Nanobody design against UPF0122 protein NCTC12940_01099

The target was UPF0122 protein NCTC12940_01099 from [Eubacterium] infirmum.

Target sequence: MEDFAKTSMLFDIYGGLLTDKKKRVMEMYHEDDMSLSEIAEELEVSRAAVYDSLRSAESLLHSYEEKLGILDDYLRRGKLAEELGYCVSEARGLLNKASIDCKSKDKLDKYLAEATKLIDELD

Starting nanobody, numbered sequentially along the chain: QVQLQESGGGLVQAGGSLRLSCAASGRTFRLPGMGWFRQAPGKEREFVAAVSRLSGRTYYADSVKGRFTISRDNAKNTVFLQMNSLKPEDTAVYYCAGARELRGLKREERYAYWGKGTQVTVSS

All structures and binding effects described here were predicted, not measured.

Trial 1 made L54I and R57K in CDR2. Leu54 had rested against target Met9, Ile13 and Tyr74, and Arg57 had formed salt bridges with target Glu27 and Glu31. The variant was a better predicted binder and became the template. Ile54 kept the same neighbors, while Lys57 paired with Glu31 alone, so the contacts did not explain the gain.

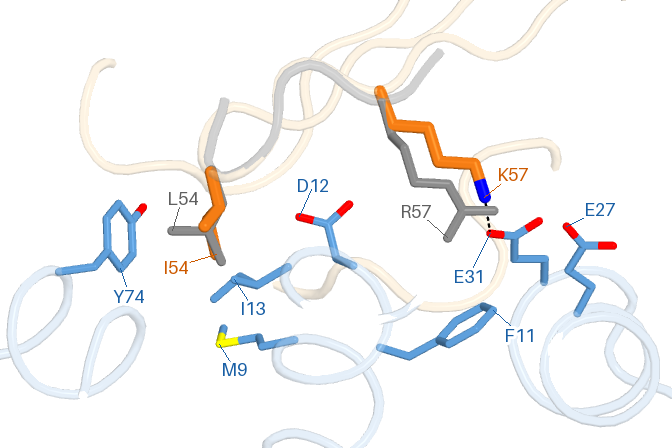
L54I and R57K near target Ile13, Glu31 and Tyr74, with old side chains gray, new ones orange and target residues blue. These views use one predicted model apiece and draw its polar contacts as dashes; the text goes by what most predictions agree on, which may be fewer bonds.

Trial 2 combined R30Y in CDR1 with S52F. Arg30 had touched target Gly78 and formed a salt bridge with Asp123; Ser52 had hydrogen-bonded to target Asp12. The pair scored far below the template and could not be placed reliably. Losing the charge or crowding Asp12 with a ring could have been responsible.

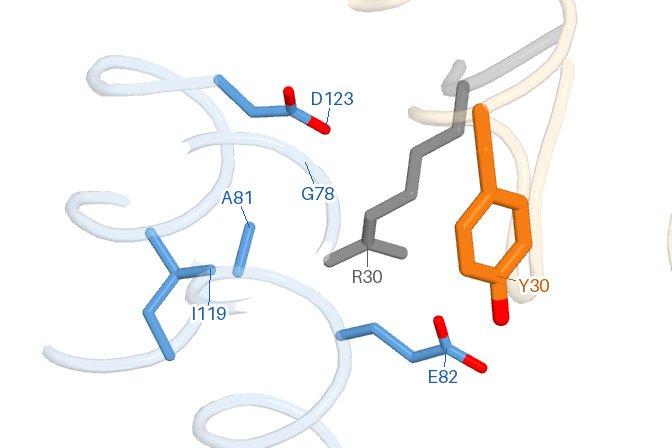
R30Y overlaid on the template's pose, near target Gly78 and Asp123.

Trial 3 introduced I54P and, in CDR3, G104T. Ile54 had contacted target Met9, Ile13 and Tyr74, and Gly104 had shared a backbone hydrogen bond with target His30. This design ranked higher, and both mutations were carried forward. Pro54 gave up Met9, while Thr104 kept the backbone bond and added contact with target Asp33. Binder Lys106 gained a salt bridge to target Asp32 and Ser55 a bond to the Asp12 backbone, although Arg110 lost its bridge to Asp33. Both mutations may have usefully stiffened their loops.

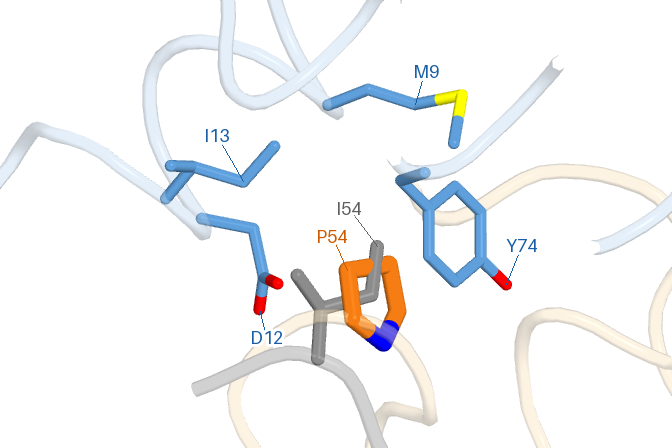
I54P beside target Met9, Ile13 and Tyr74.

Trial 4 paired R30Y with S55K. Besides Arg30's bridge to target Asp123, this involved Ser55, which had made several hydrogen bonds to target Asp12. The result was a much poorer predicted binder with no dependable pose. Lysine complements aspartate in charge, but may have been too long for this close fit.

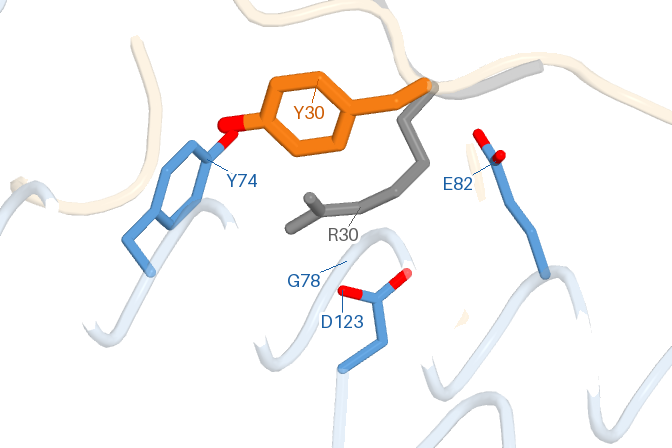
R30Y superimposed on the template's pose, near target Gly78 and Asp123.

Trial 5 tested T28D and R30L. Thr28 had only grazed target Glu82, whereas Arg30 had engaged Gly78 and Asp123. The mutations were together expected to hurt. Asp28 made no lasting contact, and Leu30 reached Gly78 but could not form the salt bridge. Removing a positive charge and adding a negative one probably suited this acidic surface poorly.

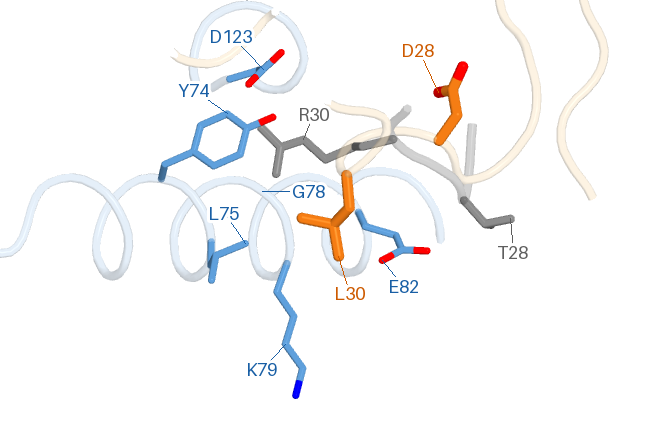
T28D and R30L near target Gly78, Glu82 and Asp123.

Trial 6 made S52G and T104S, at residues that had hydrogen-bonded to target Asp12 and His30, respectively. It ranked lower than the template. Gly52 lost the bond to Asp12. Ser104 kept threonine's contacts, but binder Lys106 parted from target Asp32. The missing hydroxyl at 52 or looser loops could account for the drop.

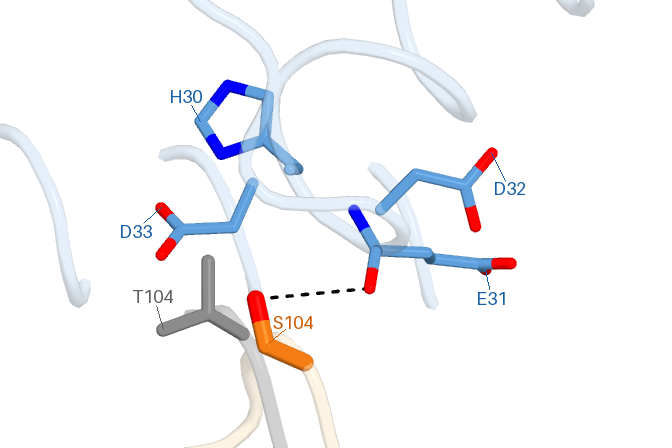
T104S beside target His30 and Asp33.

Trial 7 combined R30Y with S55G, again changing residues that had held target Asp123 and Asp12. The variant scored far below the template, and its position on the target was uncertain. Glycine adds no bulk, so crowding at 55 was an unlikely cause; the lost hydroxyl or Tyr30 was more plausible.

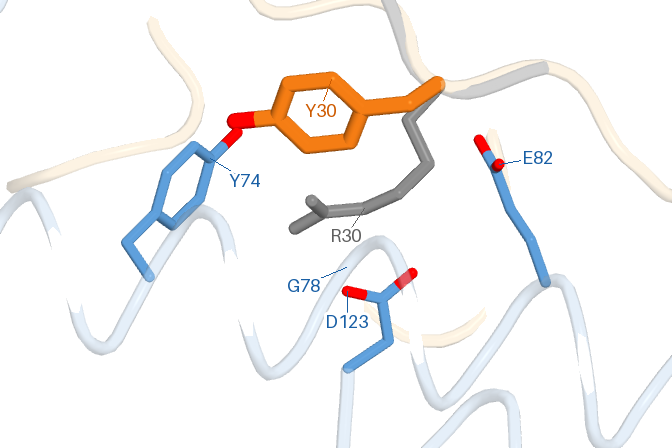
R30Y laid over the template's pose, near target Tyr74 and Asp123.

Trial 8 tried R30V and S55Y at the same contacts with target Asp123 and Asp12. These were expected to hurt badly, and no convincing complex emerged. Valine cannot form a salt bridge, and tyrosine probably held its hydroxyl too far out to stand in for serine.

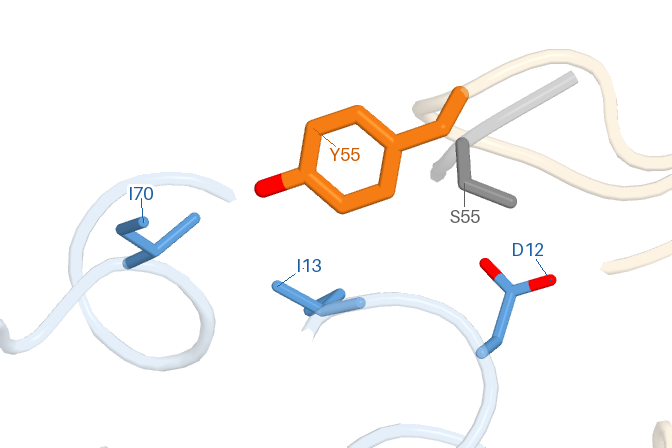
S55Y overlaid on the template's pose, near target Asp12 and Ile13.

Trial 9 made R30K and K57D. Arg30 had paired with target Asp123, and in this template Lys57 had reached both target Glu27 and Glu31. The design ranked far lower and lacked a reliable pose. Lys30 preserved the charge, so repulsion between Asp57 and the glutamates was the likelier cause, though neither mutation was tested alone.

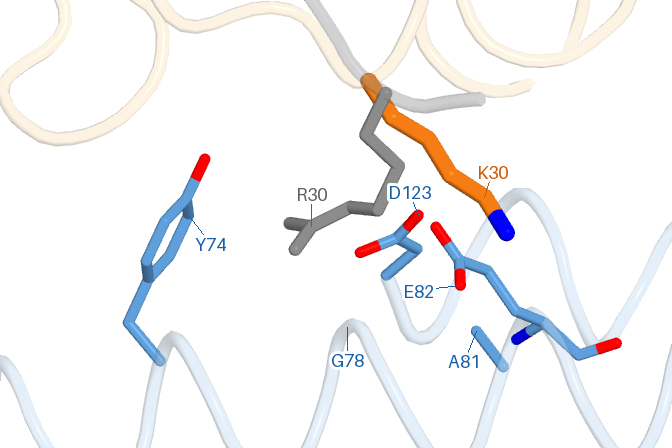
R30K superimposed on the template's pose, near target Glu82 and Asp123.

Trial 10 paired R30Y with S55T, replacing partners of target Asp123 and Asp12. It was a far poorer predicted binder whose placement was unresolved. Threonine retains a hydroxyl, but its methyl group may not have fitted, or Tyr30 may have been damaging enough by itself.

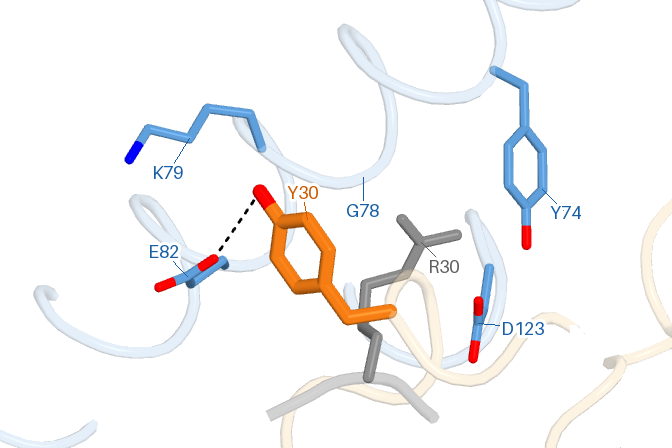
R30Y near target Gly78, Glu82 and Asp123.

Trial 11 introduced R53L and K57R. Arg53 had lain against target Tyr74 and formed a salt bridge with Asp123, while Lys57 had bridged target Glu27 and Glu31. The variant scored well below the template. Leu53 found no stable partner, Arg57 kept only Glu31, and binder Arg103 lost contact with target Tyr29 and His30. Since the starting design had accommodated Arg57, losing Arg53 probably mattered more.

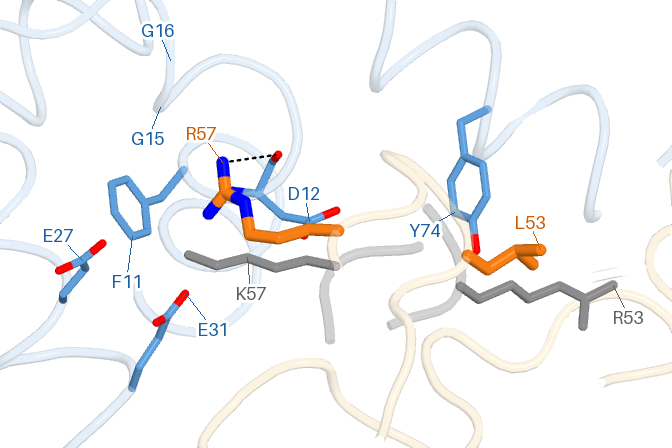
R53L and K57R with target Glu27, Glu31 and Tyr74.

Trial 12 tested S55T and R103K. Ser55 had bonded to target Asp12; Arg103 had touched target Phe4 and His30, hydrogen-bonded to the Tyr29 backbone and paired with Asp33. Although conservative, the mutations were expected to hurt greatly, and the pose became unreliable. Threonine may have fitted poorly, or lysine may have been unable to reproduce the many contacts of arginine's broad guanidinium group.

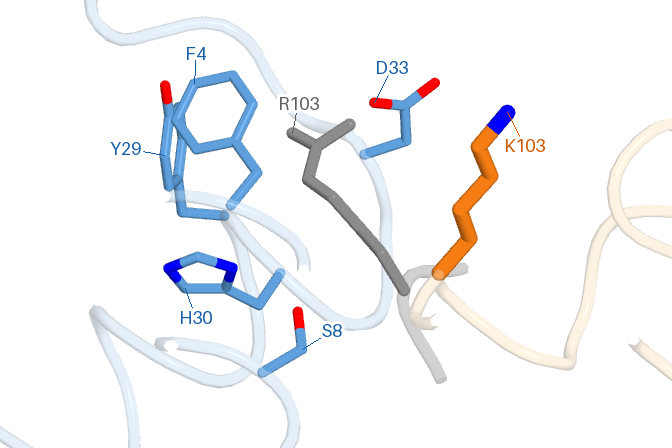
R103K overlaid on the template's pose, near target Phe4, Tyr29, His30 and Asp33.

Trial 13 made R53W and T104A. Arg53 had engaged target Tyr74 and Asp123, and Thr104 target His30 and Asp33. The design ranked lower. Trp53 lay against target Met9 and Tyr74, and this nonpolar contact perhaps partly offset the lost salt bridge. Ala104 kept threonine's contacts, but, as with Ser104, the bridge from binder Lys106 to target Asp32 disappeared.

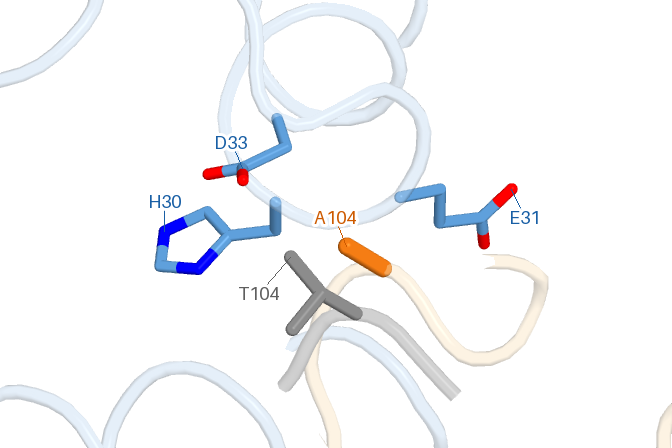
T104A beside target His30, Glu31 and Asp33.

Trial 14 combined K57M and Y59L. Lys57 had paired with target Glu27 and Glu31, and Tyr59 had leaned on Glu31 and hydrogen-bonded to it. This was a poorer predicted binder. The nanobody shifted, bringing both new side chains against target Phe11, while binder Arg30 and Arg53 lost their salt bridges to target Asp123. The nonpolar contacts apparently did not make up for the lost polar ones.

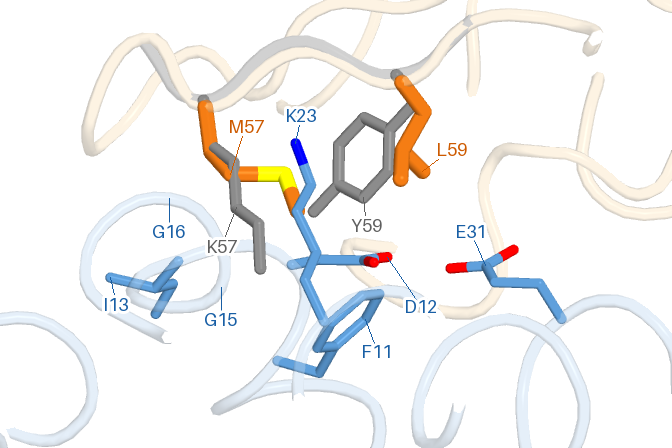
K57M and Y59L near target Phe11 and Glu31, with the old binder laid onto the new pose.

Trial 15 tried P54Q and Y59M. Pro54 had sat against target Ile13 and Tyr74, and Tyr59 against target Glu31. The pair scored far below the template, without a trustworthy pose. Polar glutamine may have suited the hydrophobic patch poorly, and methionine lacked a polar ring to offer Glu31.

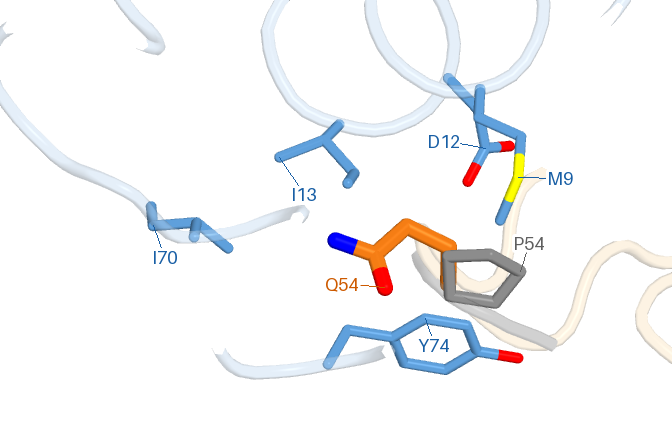
P54Q superimposed on the template's pose, near target Ile13 and Tyr74.

Trial 16 made F29K and Y59H. Binder Phe29 had made no consistent contact with the target, while Tyr59 had hydrogen-bonded to target Glu31. The mutations were together expected to help, and the variant became the template. Lys29 formed a salt bridge with target Asp120, and His59 stayed against Glu31 without the hydrogen bond. The added charge pair was the likely benefit, although it was not isolated.

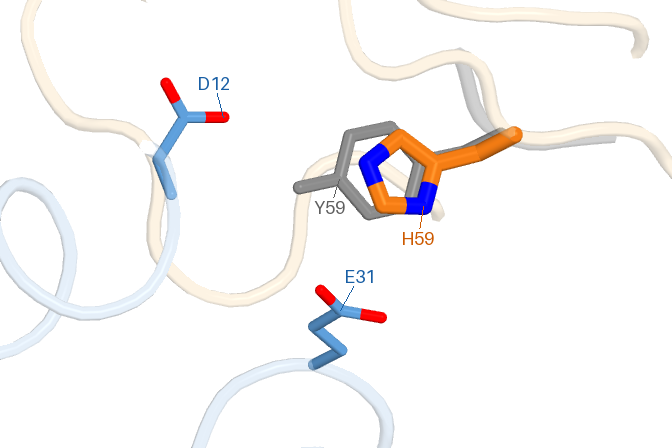
Y59H near target Asp12 and Glu31.

Trial 17 introduced S52R and K57R. Ser52 had hydrogen-bonded to target Asp12, and Lys57 had paired with target Glu27 and Glu31. The variant ranked lower. Both arginines formed salt bridges with Glu31, and Arg57 also with Asp12, but binder His59 lost Glu31 and Ser55 its bond to the Asp12 backbone. The long side chains probably displaced better-fitting contacts.

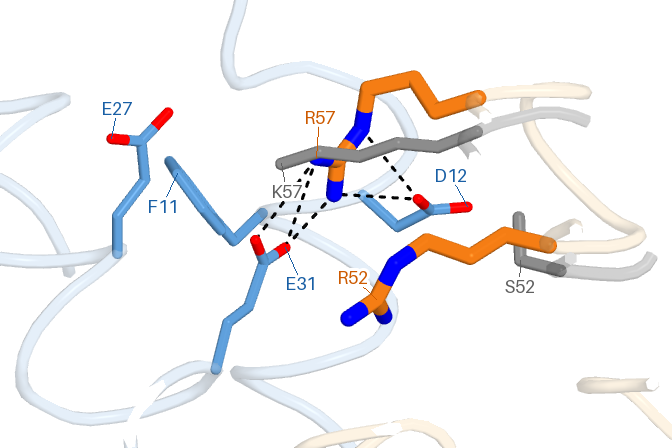
S52R and K57R near target Asp12, Glu27 and Glu31.

The best design came from trial 16 and carried F29K, L54P, R57K, Y59H and G104T. It was a far better predicted binder than the start, with an interface modelled at moderate confidence.

Final sequence: QVQLQESGGGLVQAGGSLRLSCAASGRTKRLPGMGWFRQAPGKEREFVAAVSRPSGKTHYADSVKGRFTISRDNAKNTVFLQMNSLKPEDTAVYYCAGARELRTLKREERYAYWGKGTQVTVSS

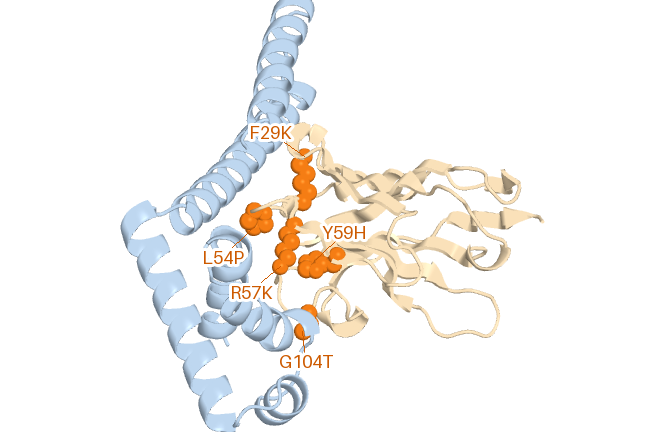
The final complex, with the target pale blue, the binder pale orange and side chains that differ from the start as orange spheres.

Overall, the predictions favored well-placed positive charges against this acidic target: binder Lys29 at target Asp120, Arg30 and Arg53 at Asp123, Lys57 at Glu27 and Glu31, Lys106 at Asp32, and Arg103 and Arg107 at Asp33. They also favored small serines at binder positions 52 and 55 for hydrogen bonding to target Asp12, a compact nonpolar residue at 54 against target Ile13 and Tyr74, a polar ring at 59 beside target Glu31, and threonine at 104, whose backbone bonded to target His30. Designs ranked lower when they replaced either serine or the arginines at 30, 53 or 103, or made position 57 acidic or nonpolar. Because every trial changed two residues, these preferences for individual positions remain inferences.